# Designing a nanobody against a DUF1844 protein

The target is a DUF1844 domain-containing protein from Actinomycetota.

Target sequence: MEGKTGEPSAEEMLEAVRSMKVADLLLSTAATLAQLGFAKLDESTRDLEQARLAIEGMKALLSSLEEAVPAEVLRDFHQVVANLQLSYAKAVE

Starting nanobody, numbered sequentially along the chain: EVQLVESGGGLVQAGGSLRLSCVASGITLRYNFLAWYRQPPGNERDWVATILMDTTFYADSVKGRFTVSRDNAKNTLYLQMNSLEPEDTATYYCWDFNFGIWGQGTLVTVSS

This is the structural model for those sequences.
Amino acid sequence: MEGKTGEPSAEEMLEAVRSMKVADLLLSTAATLAQLGFAKLDESTRDLEQARLAIEGMKALLSSLEEAVPAEVLRDFHQVVANLQLSYAKAVE
Amino acid sequence: EVQLVESGGGLVQAGGSLRLSCVASGITLRYNFLAWYRQPPGNERDWVATILMDTTFYADSVKGRFTVSRDNAKNTLYLQMNSLEPEDTATYYCWDFNFGIWGQGTLVTVSS
């Protein structure tokens, strides 16, 4: 019945919750925040407060991922944060 | 500028196989929460399969017959469909949960 409207059944949802990895969802969120952060720094769609929020959100998520994901992945995301911070600093000049 | 484009649909006999592709442009799929849905003729869109990183989930009606996968180098989501049945006839859509976007769909027709 629950699957009649195009959504997974209750049993299918429970299986997903049991097997989904928290770190994967956190990485997915961080990747989204990165893309939104760059969009908010673009001159045509600039919103500096939203850009700052995206950067701070990424930093918080990445600090919780220490030891939870491969070091190379974490390093790549930290490099993205550094790039966002540089772009932010240039935008506020 | 952000697009998902499905392909690989067609006419196939029951028991046959097809592989659907969903190519993304303007976004990178690697870390995204992605799904396949299908819309049978005259019906609503139904969930088929989901992938996040290396974890996959399937609707009971397709378990053991369908496999979702992703090729990060090609920025492409796949759906391998085996042991196809006439009830699998539908337009298949890929969905990106992170950005809330649908592809245009690809029609699969399974004849008896």

All structures and binding outcomes here come from computation, and none has been measured.

## The aromatic residues of CDR1 and CDR3

Round 1 applies Y31W+A59G+N98A to the binder. Y31 in CDR1 rests against target L27, A31 and F77, and its backbone hydrogen-bonds to target S28. A59 in CDR2 grazes target E12, while N98 in CDR3 hydrogen-bonds to target S28 and T32. Predicted affinity decreases sharply, and no reliable pose emerges. The bulkier ring or the lost asparagine bonds could be responsible, but the three effects cannot be separated. The starting sequence remains the working design.

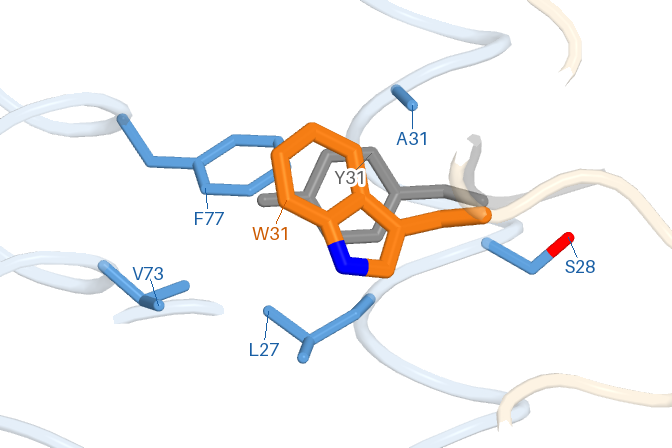
Y31W laid onto the earlier pose, with the old side chain gray, the new one orange, and target L27, S28, A31 and F77 blue. The close-ups each come from a single predicted structure, whose polar contacts are dashed; a bond that most other predictions lack is treated as absent in the text.

Round 2 tries F97H, at a CDR3 residue with no stable target contact. Predicted binding is essentially unchanged. Histidine also makes no lasting contact, and binder D60 stops packing against target E12. The substitution is not kept.

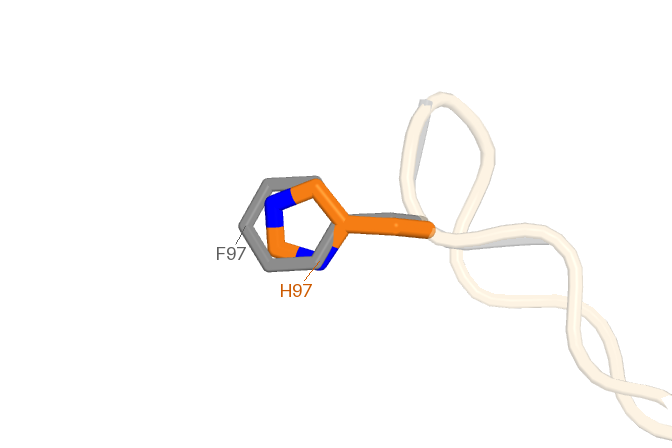
F97H, with no target residue near enough to draw.

Round 3 combines F33Y+M53S+F99I. F33 in CDR1 lies against target M20, M53 in CDR2 against target D24, and F99 in CDR3 against target T32 and Q35. The variant is a far poorer predicted binder and is dropped. With no dependable pose and three contacts altered at once, the cause stays open.

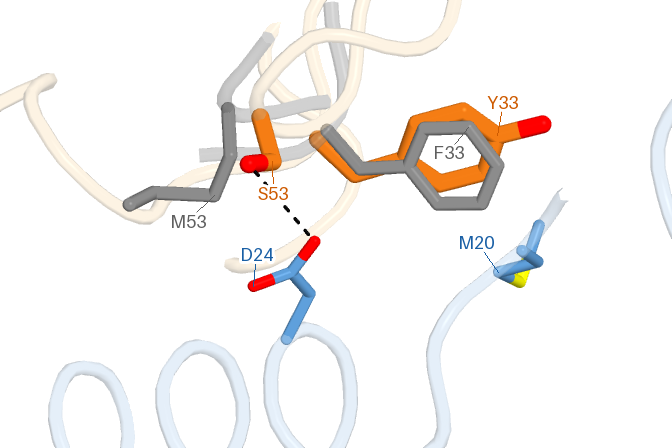
F33Y and M53S beside target M20 and D24.

## CDR2 along target S19 to L25

Round 4 makes T55S, removing a methyl group from a residue that sits against target S19. The variant is predicted to bind worse and is set aside. Serine only brushes target K21 and D24. Binder F33 and W47 gain contacts, but Y31 leaves target L27, W47 leaves target P8, and binder K63 loses its salt bridge to target E15. Such scattered changes suggest a shift of the whole pose.

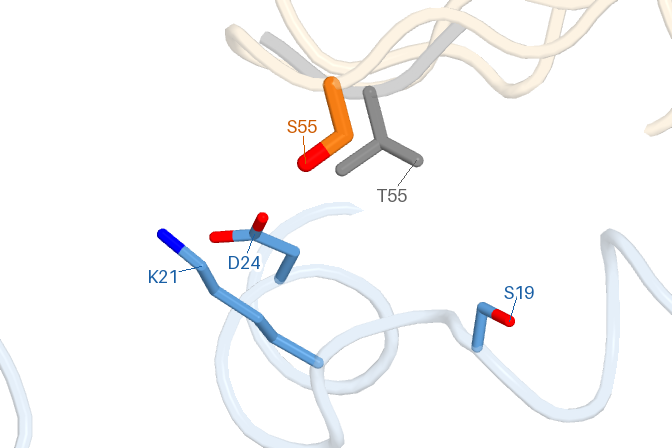
T55S with target S19, K21 and D24.

In round 5, L52Y replaces a leucine nestled against target M20, D24 and L25. Predicted affinity decreases greatly, so leucine stays. Of those three partners tyrosine keeps only D24, and binder F57 also loses target M20. The long, rigid ring probably cannot fit the nonpolar patch that leucine covers.

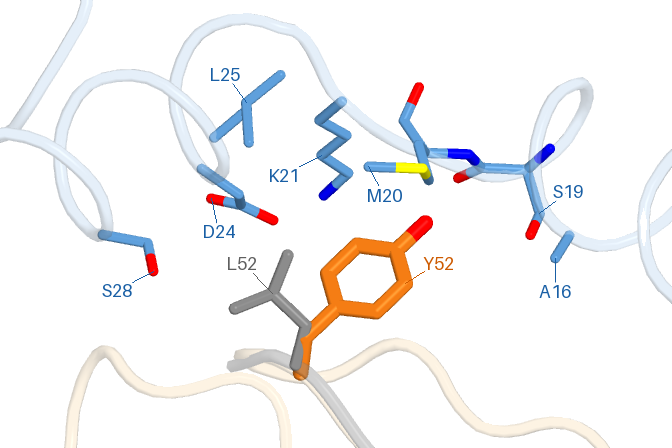
L52Y among target M20, D24 and L25.

## CDR3 at target T32 and Q35

Round 6 tests F99T, exchanging the ring that lies on target T32 and Q35 for a small polar group. It underperforms badly in silico and is discarded. No trustworthy pose is found, plausibly because threonine offers too little nonpolar surface to cover this part of the helix.

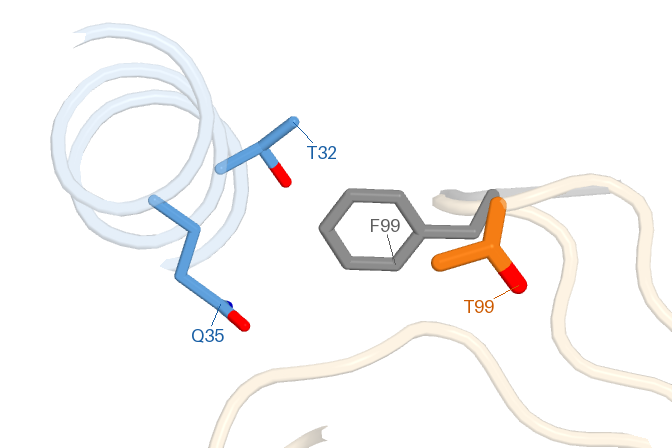
F99T laid onto the earlier pose, near target T32 and Q35.

Round 7 brings N32A+M53G+F99L. Binder N32 in CDR1 skims target S28, M53 rests on target D24, and F99 lies on target T32 and Q35. Predicted affinity increases, and this becomes the working design. Binder A32 has no steady partner, G53 only grazes target D24, and L99 packs against target T32 and L36.

CDR1 also settles differently. The backbone of binder G26 hydrogen-bonds to target Q35, and binder I27 leans on the same residue. Y31 gains target V73 while giving up target A31 and its bond to target S28. Smaller side chains may let the loops seat better, although no single substitution can be credited.

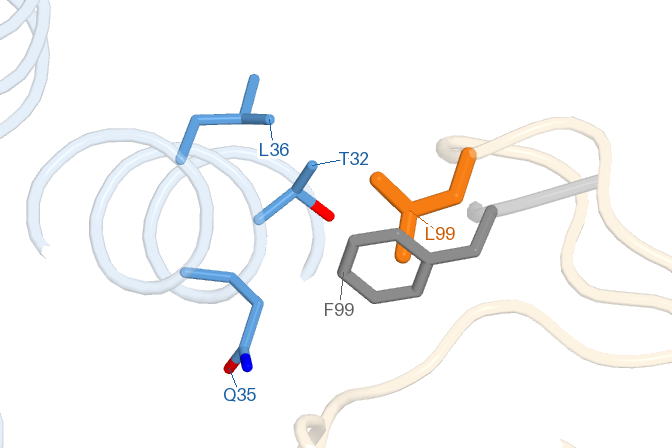
F99L with target T32, Q35 and L36.

## The surface formed by CDR1 and CDR2

Round 8 introduces L52T, where leucine now touches target D24 and L25. The variant is predicted to bind much worse, yields no reliable pose, and is rejected. Threonine is shorter and more polar than leucine. Together with the tyrosine result, this suggests a need for a medium-sized aliphatic side chain.

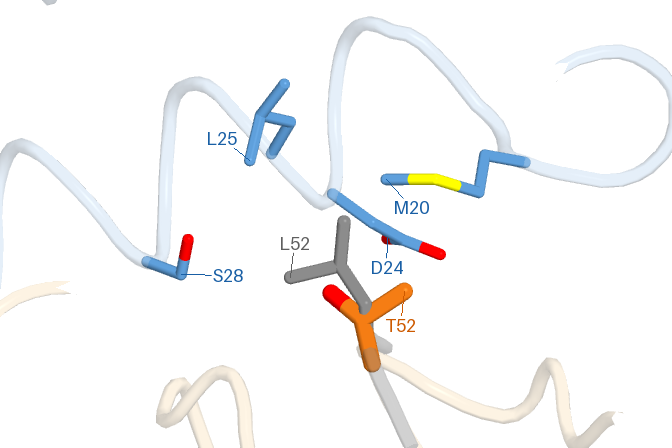
L52T near target M20, D24 and L25.

Round 9 makes I27N at the CDR1 residue leaning on target Q35. Predicted affinity holds level, and isoleucine is retained. Asparagine keeps the packing and adds a hydrogen bond to target Q35, but binder G26 loses its own bond there. One bond apparently just replaces another.

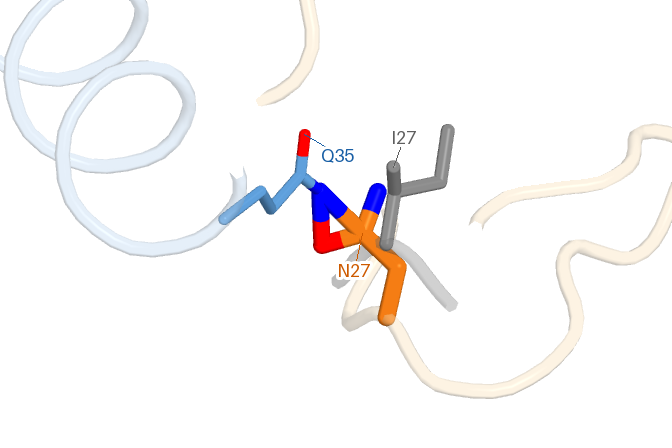
I27N beside target Q35.

Round 10 joins Y31D+D54S+F57N. Y31 covers target L27, V73 and F77, binder D54 just reaches target D24, and F57 lies over target A16 and M20. The combination is far inferior by the score and is abandoned. No credible pose remains. A charged aspartate facing three hydrophobic residues is a likely culprit, though this round does not isolate it.

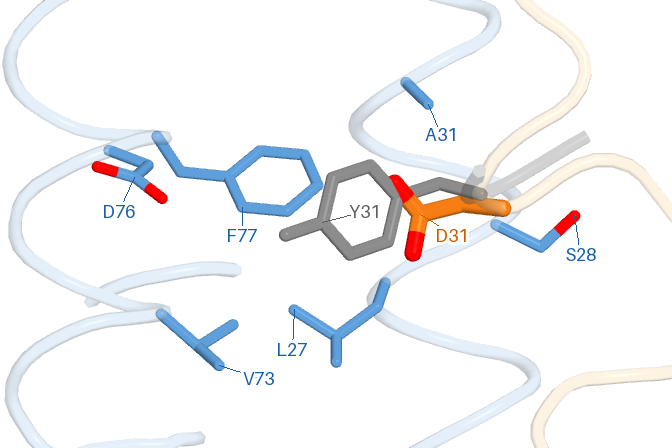
Y31D facing target L27, V73 and F77.

Round 11 tries G26E+Y31L+N98H. G26 bonds through its backbone to target Q35, Y31 covers the same hydrophobic trio, and N98 hydrogen-bonds to target T32 and to both the side chain and backbone of target S28. Predicted affinity decreases steeply, and none of the three is kept.

Binder E26 preserves the backbone bond. L31 touches target A31 and F77 and bonds through its backbone to target S28, but misses target L27 and V73. H98 packs along the helix and bonds only to target S28. Reduced hydrophobic cover and lost hydrogen bonds may both contribute.

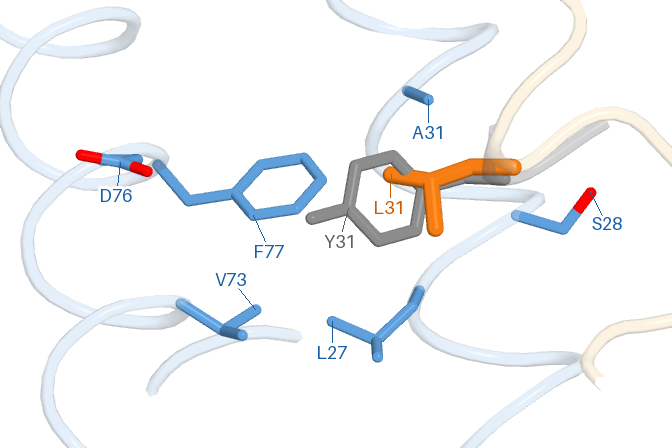
Y31L with target L27, S28, A31, V73 and F77.

Round 12 makes F33L, changing the ring that rests on target M20 and L25. The result is a poorer predicted binder, so phenylalanine stays. Leucine makes only glancing contact with target M20, L25 and S28, and probably fills too little of the space.

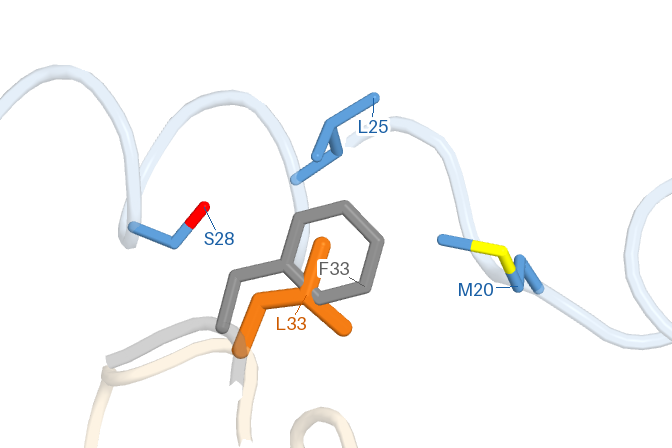
F33L near target M20, L25 and S28.

## Contacts with target S28, T32, A16 and S19

Round 13 puts N98Y in place of the asparagine bonded to target S28 and T32. It underperforms in silico and is not adopted. Tyrosine packs against target S28, T29 and T32 and hydrogen-bonds to T29, but the original bonds disappear. Extra surface seems not to compensate for a well-placed amide.

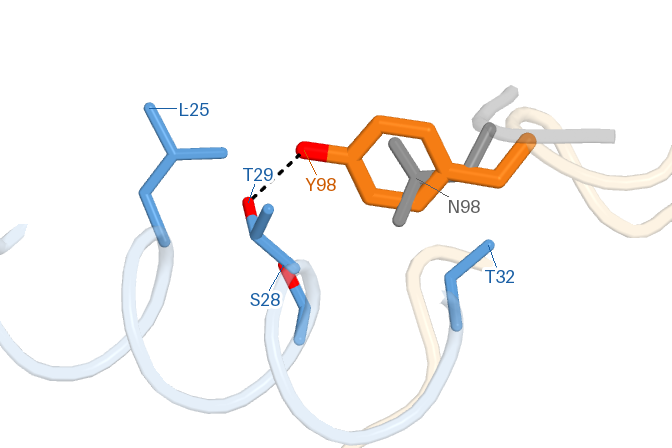
N98Y along target S28, T29 and T32.

Round 14 tests F57V, shrinking the CDR2 side chain over target A16 and M20. The variant is predicted to bind about as well, and the working design stands. Valine keeps target A16, while binder T50, L52 and T55 take up contact with target M20. These neighbors may make the ring dispensable.

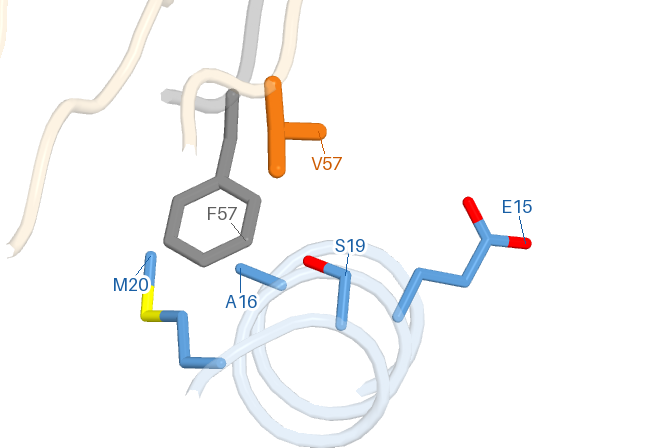
F57V with target A16, S19 and M20.

Round 15 tries N98R, again at the partner of target S28 and T32. Predicted affinity decreases drastically, and the variant is discarded. No reliable pose forms. Arginine can donate hydrogen bonds, but it is probably too long to reproduce the close geometry of asparagine.

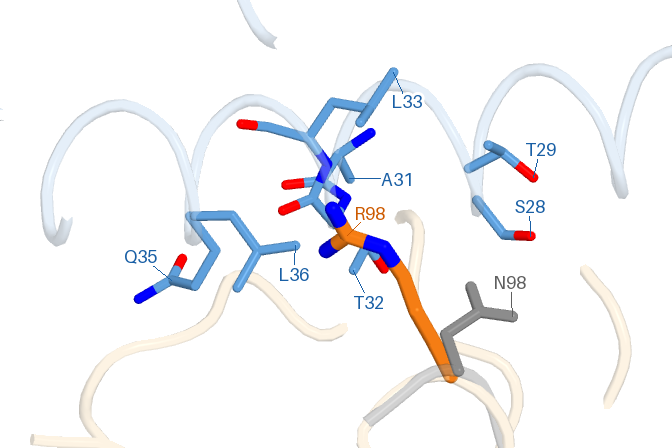
N98R laid onto the earlier pose, near target S28, T29 and T32.

Round 16 repeats T55S on the current working design, where threonine still rests on target S19. This time predicted binding scarcely moves, and threonine is kept. Serine just grazes target S19, while binder F57 picks up that contact and L52 reaches target M20. Compared with round 4, the cost of losing the methyl group appears to depend on the surrounding sequence.

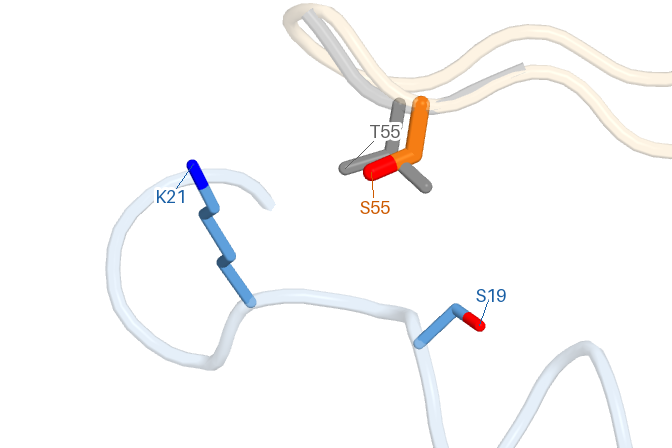
T55S near target S19 and K21.

Round 17 applies F57N alone to the ring over target A16 and M20. The variant is predicted to bind better and becomes the working design. Asparagine keeps target A16 and hydrogen-bonds to target S19, while binder L52 picks up target M20. Since valine made no difference, the new bond is a likely source of the gain. The loss in round 10 therefore probably came from the accompanying substitutions.

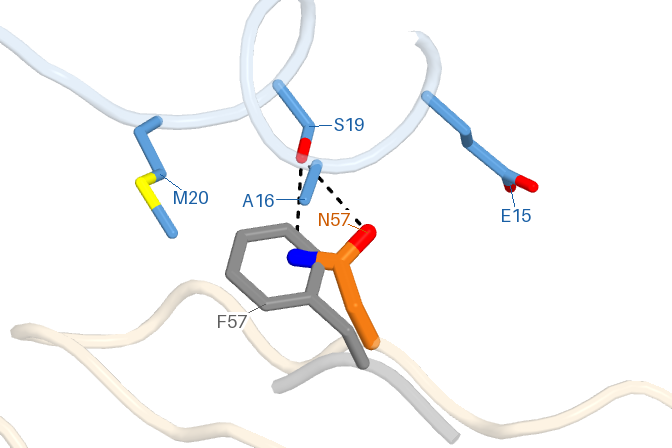
F57N with target A16, S19 and M20.

## Binder positions 27 and 97

Round 18 makes I27V, shortening the side chain against target Q35. It performs about equally in silico and is not carried forward. Valine keeps the contact, so this position seems tolerant of modest changes in size as well as polarity.

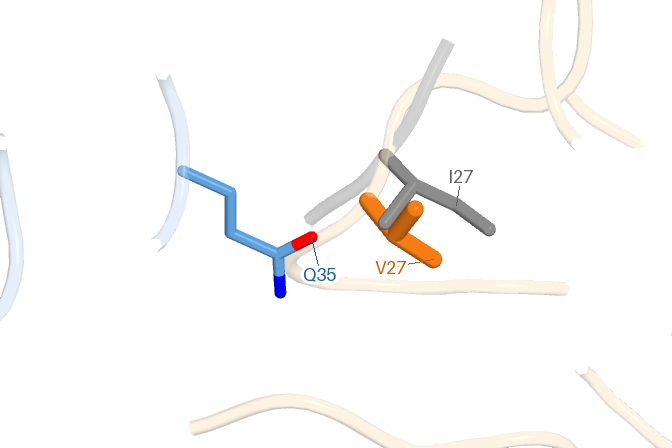
I27V beside target Q35.

Round 19 revisits F97H, at a residue still without a steady target partner. The variant is superior by the score and is adopted. Histidine makes no stable contact either, so the contacts do not explain the gain or its absence in round 2. An indirect effect on CDR3 in the altered background is possible.

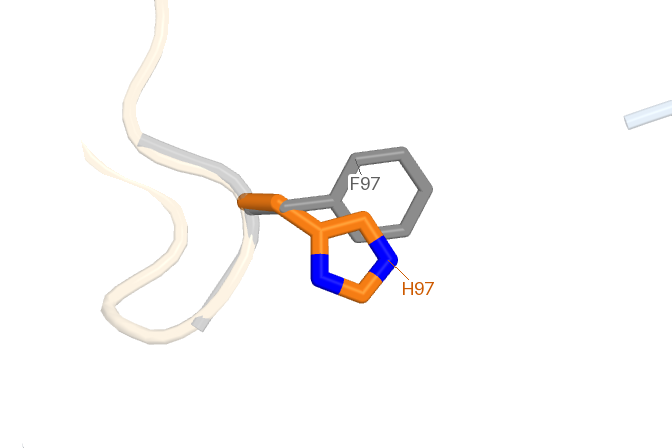
F97H, with no target residue within drawing range.

## The interface as a whole

The best design carries N32A+M53G+F57N+F97H+F99L. It is predicted to bind far better than the starting nanobody, and its interface is modelled with confidence.

Final sequence: EVQLVESGGGLVQAGGSLRLSCVASGITLRYAFLAWYRQPPGNERDWVATILGDTTNYADSVKGRFTVSRDNAKNTLYLQMNSLEPEDTATYYCWDHNLGIWGQGTLVTVSS

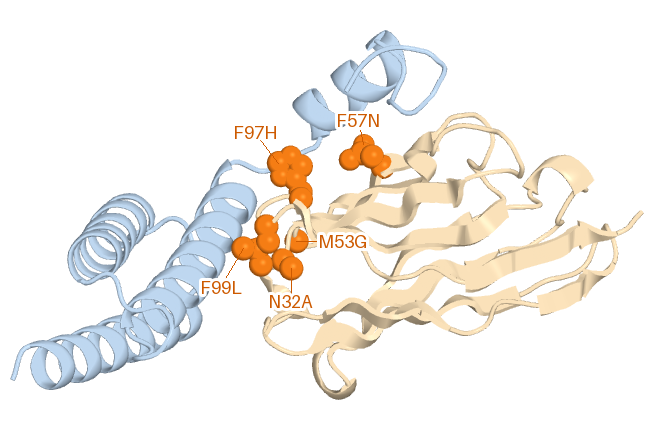
The final complex, with the target pale blue, the binder pale orange, and side chains that differ from the start as orange spheres.

The predictions favor closely fitted hydrophobic cover: phenylalanine at binder position 33 over target M20 and L25, and leucine at 52 against target D24 and L25. Tyrosine at 31 covers target L27, V73 and F77, and leucine at 99 rests on target T32, though the support for both comes from combined substitutions.

They also favor short amides facing the target's hydroxyl groups, with binder N98 bonded to target S28 and T32, and binder N57 to target S19. Binder position 27 is more forgiving, while threonine is the safer choice at 55. Framework residues W47 and D60 hold the region around target G6, P8 and E12, but are never varied.

The predictions argue against bulky replacements at binder position 98, tyrosine or threonine at 52, leucine at 33, threonine at 99 and, less certainly, a charge at 31.